The target is the resolvase OPG149 of monkeypox virus.

Target sequence: METSTSSSQSLIPLPMSKKDYSSEIICAFDIGAKNPARTVLEVKDNSVRVLDISKLDWSSDWERRIAQDLSQYEYTTVLLERQPRRSPYVKFIYFIKGFLYHTSAAKVICVSPVMSGNSYRDRKKRSVEAFLDWMDTFGLRDSVPDRRKLDDVADSFNLAMRYVLDKWNTNYTPYNRCKYRNYIKKM

Starting minibinder sequence: MSVEEAIEKALRMARYLMRNVAAQADPDIRFWVEARINPDGNLVVSVKAQGPDDDEPSTVLALEVNLR

Computed backbone of the complex, before any changes:
Amino acid sequence: METSTSSSQSLIPLPMSKKDYSSEIICAFDIGAKNPARTVLEVKDNSVRVLDISKLDWSSDWERRIAQDLSQYEYTTVLLERQPRRSPYVKFIYFIKGFLYHTSAAKVICVSPVMSGNSYRDRKKRSVEAFLDWMDTFGLRDSVPDRRKLDDVADSFNLAMRYVLDKWNTNYTPYNRCKYRNYIKKM
Amino acid sequence: MSVEEAIEKALRMARYLMRNVAAQADPDIRFWVEARINPDGNLVVSVKAQGPDDDEPSTVLALEVNLR
């Protein structure tokens, strides 16, 4: 019986797979109060599959809710979108780091946003477009709800996928990070 | 989306990723795309590489596609 009160809305209909100690479990959070989002990817033998894409809720009781969200998987890497020093969400970054430092061996990395450019609206549009293309690629498009607010899950997904793609490039070429950004522009 | 469409899109993505890796790699390394069904019934689209001195190909990257 589940005693958790997590408010997540997973886009993946089946339960997560059992932990495999040879796998990397990569989690990326899009940070926010009402609409945080999480993507969880498993990488094993250079193969990636999507374990979870969820909308979360940290608007109330957030210490407990974040702790539950962090405990749902045994992450090997947690990616957090860097927040400006004056952001109201910096508290979440520090809480997540502190919780994982004491409860997990996970590597925690603060990362820059994937999309850049002058317009907020344009960055969010490009983020959602890239996300939907990846959902087509992974055969998950039918799991994506027809809703107006996909930008948070899309942002979390693009953070996780950039991390995976950057690792692949590093393994075979001494590539800088600009290659993922070039892919996004062409999509 | 149909299963056929999902396969086509996964192959297209794999070829795109392959071209990006190959453009920066030693020109003597061969790259290609393979597709197989894993024991879970999902499609795995892999970019493979083999250098002239390698006995066996290696997997550069792979995408596990839900065929549902």
């Amino acid at each position: 019986m589940e005693t958790s009160t997590s408010s997540s809305q997973s886009l993946i209909p089946l339960p997560m797979s059992k932990k495999d100690y040879s796998s990397e479990i990569i989690c990326a959070f899009d940070i926010g109060a009402k609409n945080p989002a999480r993507t969880v990817l498993e990488v094993k033998d250079n193969s990636v599959r999507v374990l979870d894409i969820s909308k979360l809720d940290w608007s109330s009781d957030w210490e407990r809710r974040i702790a539950q969200d962090l405990s749902q998987y045994e992450y090997t890497t947690v990616l957090l979108e860097r927040q400006p020093r004056r952001s109201p969400y910096v508290k979440f970054i520090y809480f997540i780091k502190g919780f994982l430092y004491h409860t997990s061996a996970a590597k925690v990395i603060c990362v820059s946003p994937v999309m850049s450019g002058n317009s907020y609206r344009d960055r969010k549009k490009r983020s959602v477009e890239a996300f939907l293309d990846w959902m087509d690629t992974f055969g998950l498009r039918d799991s994506v709800p027809d809703r107006r607010k996909l930008d948070d899950v899309a942002d979390s997904f693009n953070l996780a996928m950039r991390y995976v793609l950057d690792k692949w490039n590093t393994n075979y070429t001494p590539y800088n990070r600009c290659k993922y950004r070039n892919y996004i522009k062409k999509m | 989306m149909s299963v056929e469409e999902a396969i086509e899109k996964a192959l297209r993505m794999a070829r795109y990723l392959m071209r990006n890796v190959a453009a920066q790699a030693d020109p003597d390394i061969r790259f290609w795309v393979e597709a197989r069904i894993n024991p879970d019934g999902n499609l795995v689209v892999s970019v493979k590489a083999q250098g002239p001195d390698d006995d066996e190909p290696s997997t550069v990257l792979a995408l596990e596609v839900n065929l549902r």

All structures and binding effects described here are computed, and none is measured.

## Round 1: M1->H

Per the model, binding after M1->H moves slightly upward relative to the starting design. In the binder's N-terminal loop, methionine rests against target D136, whereas histidine lies against target R141. Both make a backbone hydrogen bond to target D142. A polar ring may suit this charged patch, although any advantage is small. The variant becomes the incumbent.

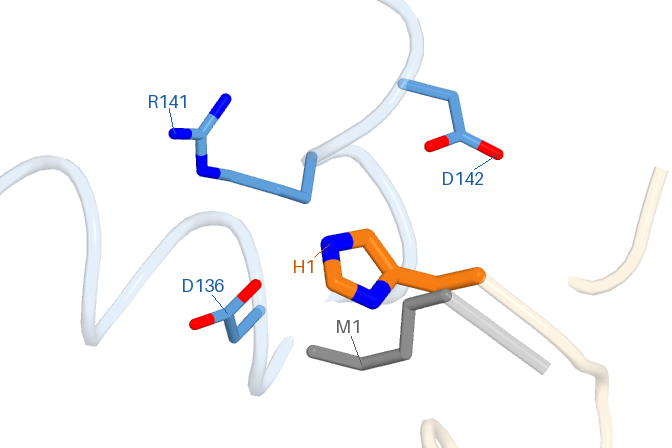
M1->H beside target D136, R141 and D142, with the old side chain in gray, the new one in orange and target residues in blue. Here and below, any dashes link polar atoms that lie close in one sampled model; a bond that most other predictions lack is treated as absent in the text.

## Round 2: H1->M and R12->E

The affinity of the variant carrying H1->M and R12->E is estimated to be lower than the incumbent's. Methionine returns from target R141 to D136, while position 12, in the binder's first helix, has no stable contact with either charge. The binder shifts, its K9 losing a salt bridge to target D136 and its L63 losing contact with target W168. These losses may explain the decline, but neither mutation is isolated, and both are dropped.

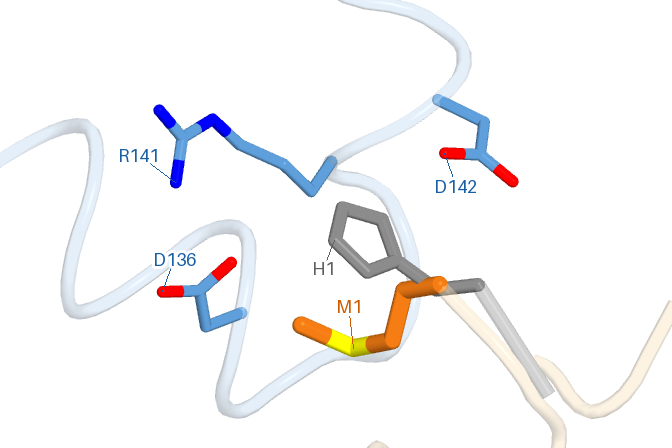
H1->M with target D136, R141 and D142.

## Round 3: M13->Q and D26->P

The model estimates that M13->Q with D26->P diminishes binding. In the first helix, glutamine meets target W134 and T137 as methionine does, and the loop proline gains a contact with target Y180. The binder moves, however, and its H1 and V60 lose their interactions with target D142 and Y172, respectively. A polar amide may be a poorer partner for tryptophan, though the stiffened loop could also be responsible. The incumbent stands.

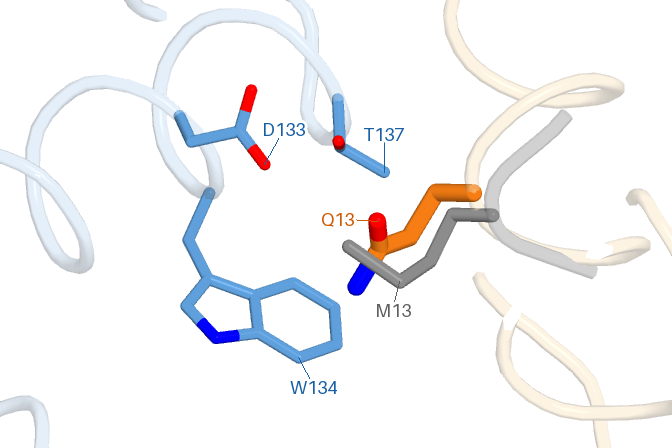
M13->Q with target D133, W134 and T137.

## Round 4: V21->A

Incorporating V21->A is predicted to leave affinity about the same. Valine, in the first helix, only grazes target Y172, and the smaller alanine settles against it. Binder H1 and Q24 also gain hydrogen bonds to the target backbone at G139 and R177. The added contacts bring no evident benefit, and the variant is set aside.

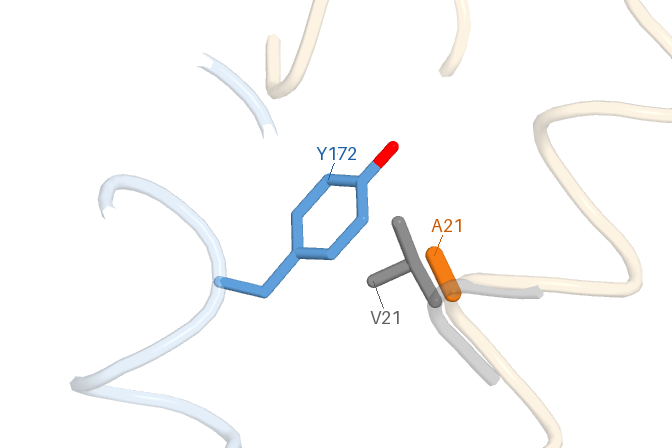
V21->A beside target Y172.

## Round 5: R12->E and V21->A

According to the structural model, R12->E with V21->A slightly increases binding. Neither new helix residue holds a stable contact with the target, and binder K9 loses its salt bridge to target D136, so the contacts do not explain the gain. Since V21->A alone is neutral, the glutamate or the pairing presumably matters. Both mutations enter the incumbent.

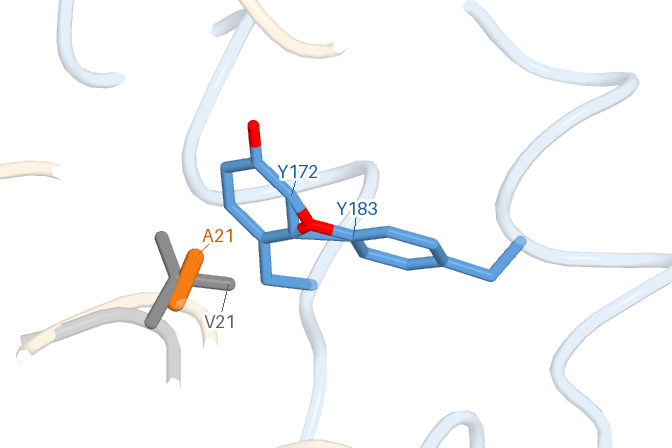
V21->A with target Y172 and Y183.

## Round 6: R15->E and L61->F

With R15->E and L61->F included, the binder is expected to underperform the incumbent. Helix position 15 has no lasting target contact before or after. In the third strand, leucine touches target W168, while phenylalanine also reaches target V48, V164 and L165 as the binder repositions. Broader hydrophobic contact thus does not ensure a better prediction, and the contacts leave the decline unexplained. The pair is discarded.

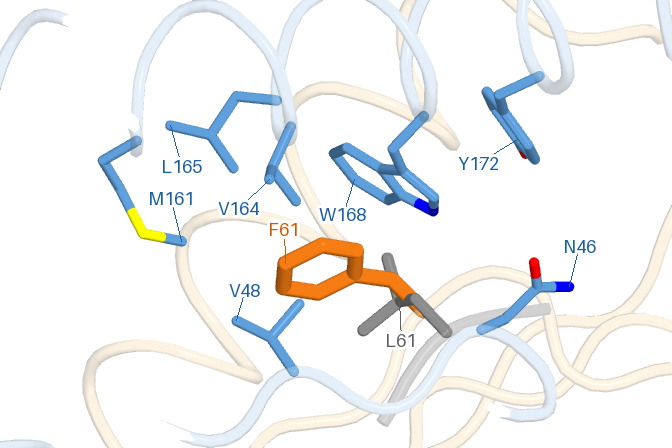
L61->F among target residues including V48, V164, L165 and W168.

## Round 7: L61->F

Modelled binding after L61->F alone moves neither up nor down appreciably. Phenylalanine takes over leucine's contact with target W168, suggesting that either hydrophobic side chain serves beside the indole ring. The binder shifts, bringing its M13 to target D133 and its A21 to target M187. The comparison implicates R15->E, alone or in combination, in the previous decline. The incumbent is unchanged.

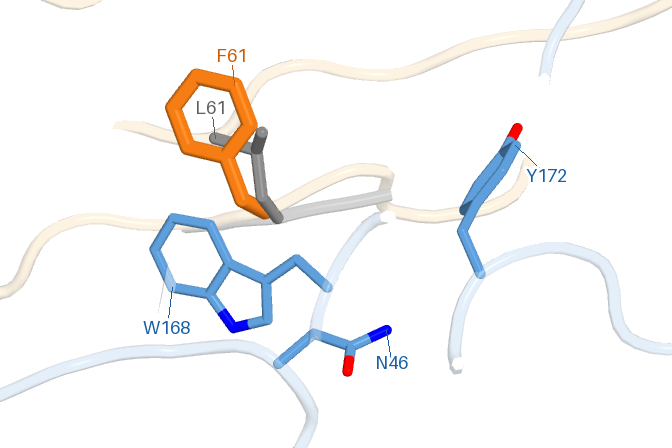
L61->F with target N46, W168 and Y172.

## Round 8: M13->I and L63->A

With M13->I and L63->A, affinity is estimated to be far lower than the incumbent's. In the incumbent, helix residue M13 covers target W134 and T137, and strand residue L63 covers target W134 and F138. The variant cannot be placed reliably on the target. Branching one side chain and truncating the other plausibly disrupts their shared hydrophobic packing, although the effects cannot be separated. Neither is kept.

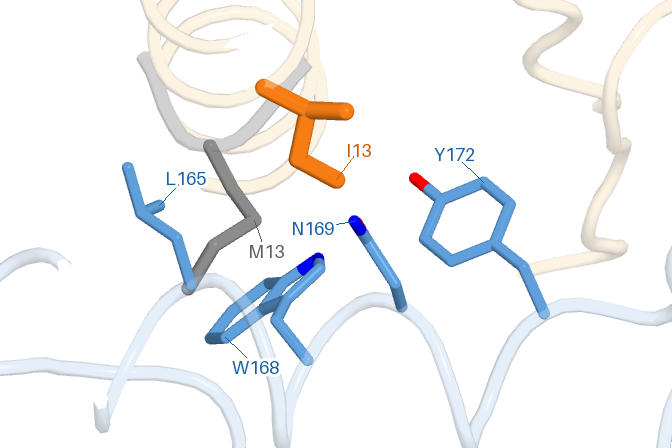
M13->I with target L165, W168, N169 and Y172, the old binder superimposed on the new pose.

## Round 9: A6->K and L61->F

The model estimates that A6->K with L61->F boosts binding. Alanine, in the first helix, only brushes target D136, T137 and G139. The longer lysine lies against G139 and hydrogen-bonds to its backbone, a natural partner for an amine. Binder F61 maintains the contact with target W168. Because L61->F alone is neutral, the gain probably comes from the lysine, possibly in concert with the phenylalanine. Both are carried forward.

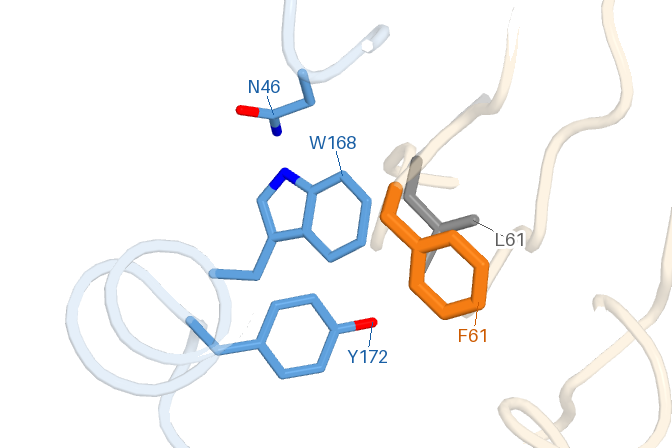
L61->F beside target N46, W168 and Y172.

## Round 10: A10->M and M13->N

Incorporating A10->M and M13->N is predicted to reduce affinity sharply. Before mutation, binder A10 just reaches target T137, and M13, a helical turn away, lies against target W134 and T137. Afterwards, no dependable bound arrangement emerges. Methionine may crowd position 10, and the short, polar asparagine may fail to cover the tryptophan, but either could be the cause. The incumbent remains.

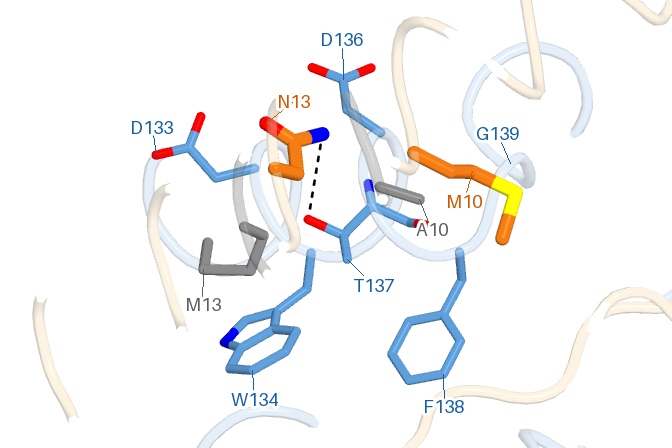
M13->N and A10->M with target D133, W134, D136, T137, F138 and G139.

## Round 11: H1->Y and A25->E

According to the structural model, H1->Y with A25->E probably decreases binding. Tyrosine retains the contact with target R141 and the backbone bond to D142, and adds a hydrogen bond to target D136. Loop position 25 trades glancing contact with target Y175 and N176 for the same with N169. As the binder shifts, its K6 loses the bond to target G139 and its L17 leaves target Y183, which may outweigh the new bond. Neither mutation is retained.

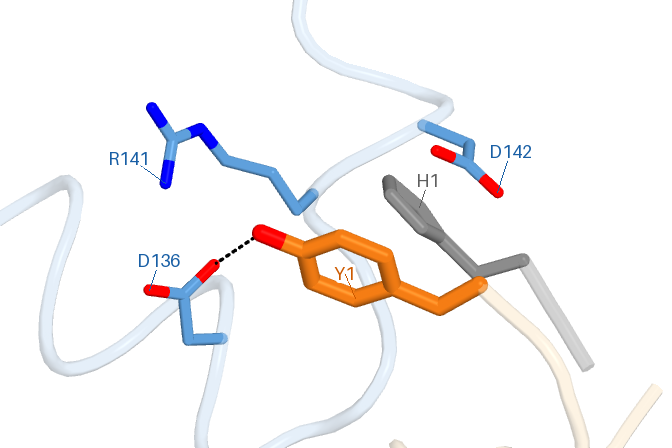
H1->Y with target D136, R141 and D142.

## Round 12: H1->M and N20->F

With H1->M and N20->F included, the binder is expected to track the incumbent closely. Methionine turns toward target D136, giving up histidine's packing against R141 and D142 but preserving the backbone bond. In the helix, position 20 exchanges target Y183 for N182. Both mutations swap one partner for another, which may be why little changes. The incumbent is kept.

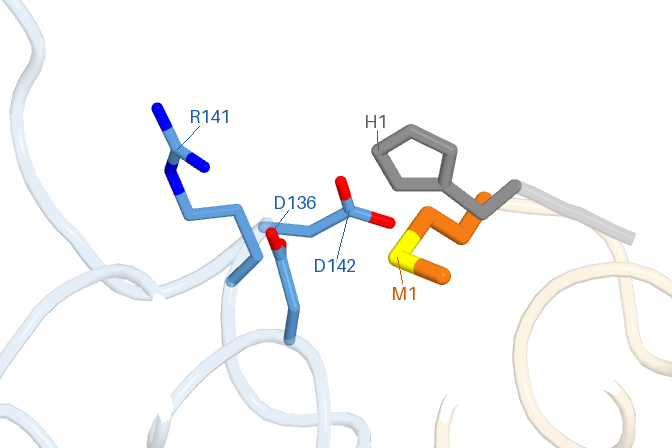
H1->M beside target D136, R141 and D142.

## Round 13: F61->Y and V65->I

Per the model, binding after F61->Y and V65->I moves steeply downward. Both third-strand positions keep their partners, target W168 and F138, respectively. Elsewhere, binder K6 loses its bond to target G139, and H1 and L17 lose packing against target D142 and Y183, although binder Q24 and A25 gain hydrogen bonds. The extra hydroxyl or the bulkier aliphatic group may fit poorly along a closely packed strand, but the local contacts do not distinguish them. Both are dropped.

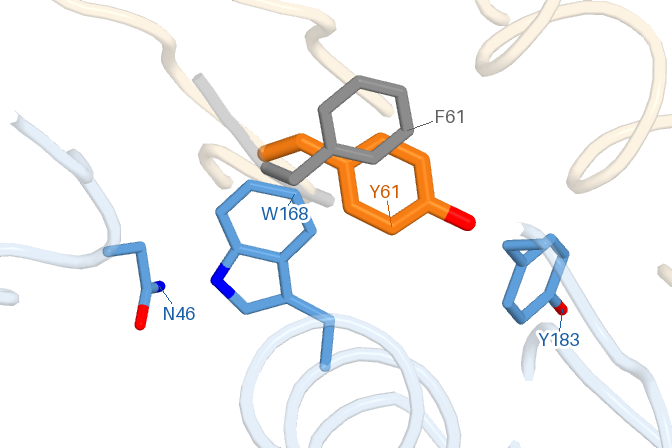
F61->Y with target N46, W168 and Y183.

## Round 14: D54->V and A62->G

The affinity of the variant with D54->V and A62->G is estimated to be close to the incumbent's. Valine cannot make the loop aspartate's hydrogen bond to target Y175. Glycine, in the third strand, gives up contact with target S47 but stays hydrogen-bonded to the backbone of target N46 and V48. This pairing may matter more than the side chain, although new polar contacts from binder K9 and Y16 could be compensating. Neither mutation is adopted.

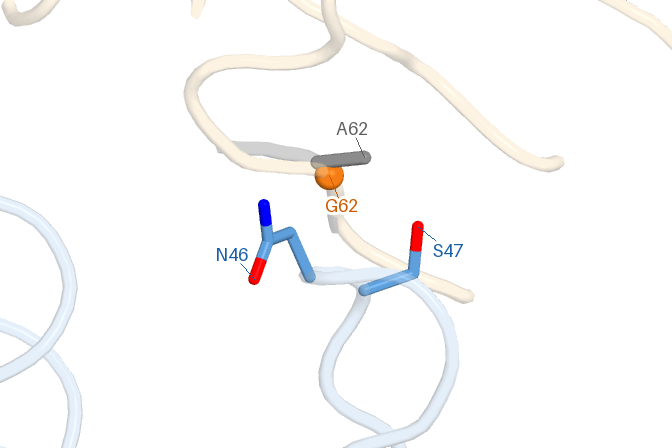
A62->G with target N46 and S47.

## Round 15: A49->L and V65->Y

The model estimates that A49->L with V65->Y greatly diminishes binding. In the incumbent, A49 in the second strand sits against target Y175, and V65 in the third against target F138. The variant has no trustworthy placement from which to read contacts. Both mutations enlarge a small interface residue, so crowding at either site is a reasonable inference. The incumbent stands.

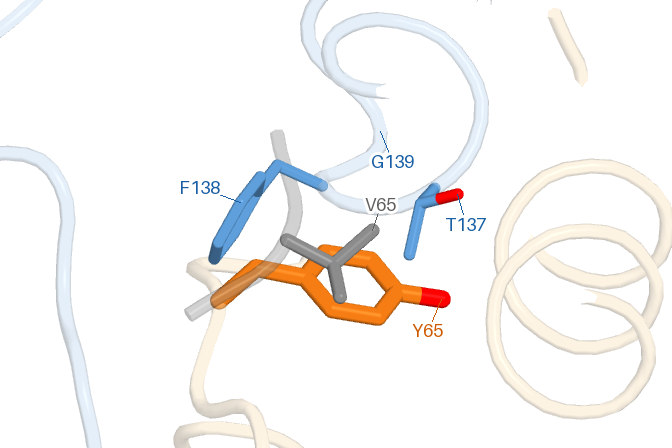
V65->Y with target T137, F138 and G139.

## Round 16: H1->M

Incorporating H1->M alone is not expected to alter affinity appreciably. Packing again moves from target R141 and D142 to D136, and the backbone bond to D142 persists. Binder L17 exchanges target Y183 for W168. Histidine's slight advantage in round 1 therefore appears marginal or dependent on the surrounding sequence, as might be expected where the hydrogen bond comes from the main chain. H1 stays.

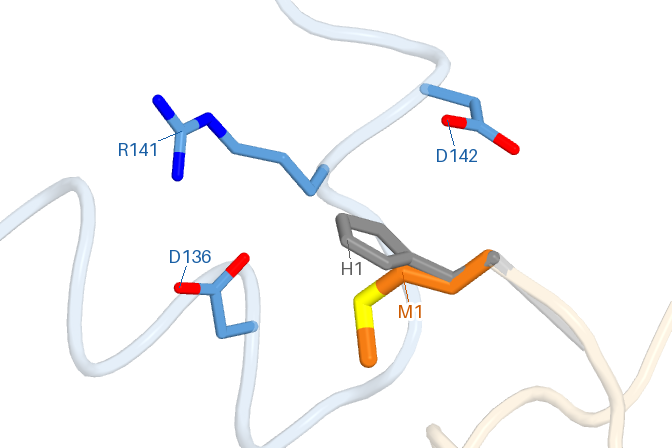
H1->M near target D136, R141 and D142.

## Round 17: P27->Y

According to the structural model, P27->Y leaves binding essentially unaffected. The loop proline has no consistent partner, whereas tyrosine lies along target K179 and hydrogen-bonds to it. The binder shifts, and its L17 moves from target Y183 to I184. A bond to a flexible lysine may offer little over solvation by water. The mutation is not kept.

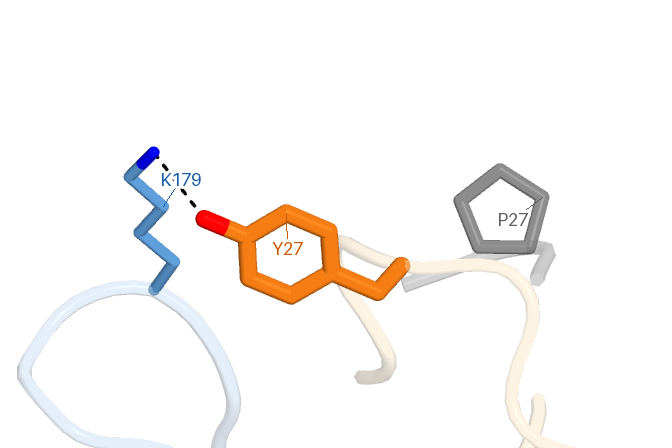
P27->Y with target K179, the old binder superimposed on the new pose.

## Round 18: A23->D

With A23->D included, the binder is predicted to bind much as the incumbent does. Neither residue at this position, late in the first helix, steadily engages the target, which probably explains why a charge is tolerated. The binder repositions, its L17 leaving target Y183 for M187 without evident cost. The incumbent is unchanged.

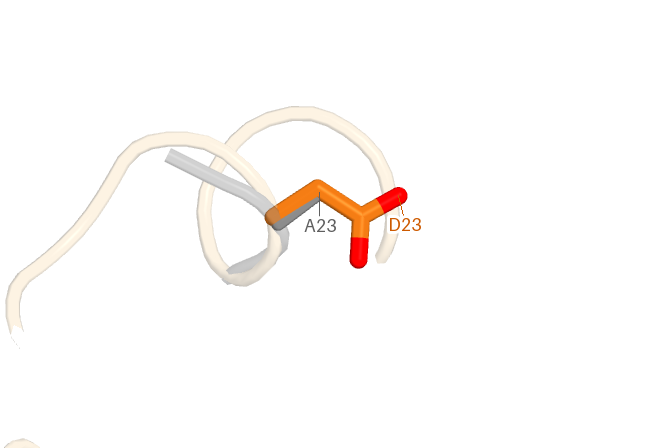
A23->D, with the old binder superimposed on the new pose and no target residue near enough to draw.

## Round 19: A25->W

Computed binding after A25->W stays about level with the incumbent's. The loop alanine skims target Y175 and N176, while tryptophan rests against target Y183 and M187 and bonds to Y183 through its own backbone. The binder shifts and its L17 loses target Y183, so the large ring may redistribute contact more than add to it. The mutation is not adopted.

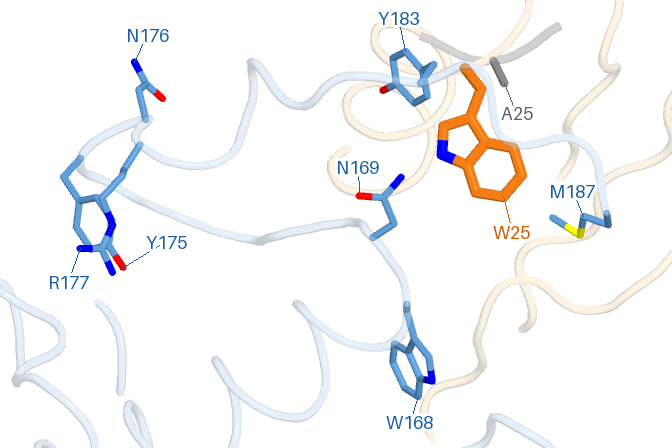
A25->W among target residues including Y175, N176, Y183 and M187.

## The final design and the target's preferences

The best design of the series is the incumbent from round 9, which carries M1->H, A6->K, R12->E, V21->A and L61->F. It is predicted to bind far better than the starting design, and its interface is modelled with confidence.

Final sequence: HSVEEKIEKALEMARYLMRNAAAQADPDIRFWVEARINPDGNLVVSVKAQGPDDDEPSTVFALEVNLR

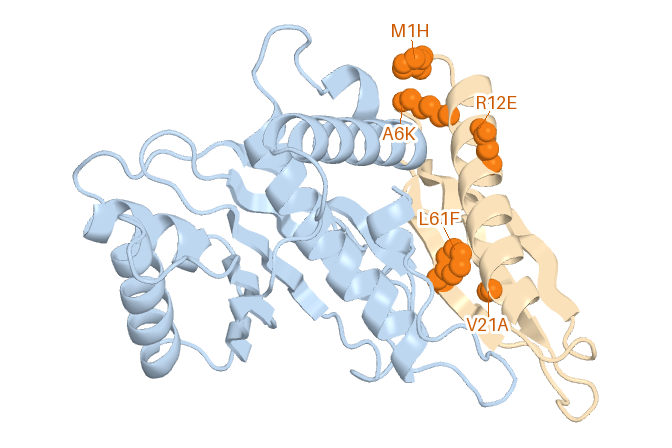
The final complex, with the target in pale blue, the binder in pale orange and side chains that differ from the start as orange spheres.

The predictions favor a binder whose third strand and following loop pair with the target backbone, through A62 and E64 at target N46 and V48, and N66 at target F138. Beside this pairing, they favor hydrophobic side chains fitted to the target's aromatic residues: methionine at 13 against W134, leucine at 63 against W134 and F138, a compact valine at 65 against F138, and leucine or phenylalanine at 61 against W168. At the edge, lysine at 6 appears useful for reaching the backbone of target G139, while position 1 accepts histidine or methionine. Extra contacts from binder positions 25 and 27 to the target's C-terminal region bring no predicted gain.

The changes to avoid are polar or branched replacements at 13, truncation at 63, tyrosine at 61, added bulk at 10, 49 or 65, and probably glutamate at 15. Each caution rests on paired mutations, so individual blame is uncertain. Every large predicted loss, however, involves binder position 13, 63 or 65, and the predictions most consistently favor preserving their hydrophobic fit around target W134 and F138.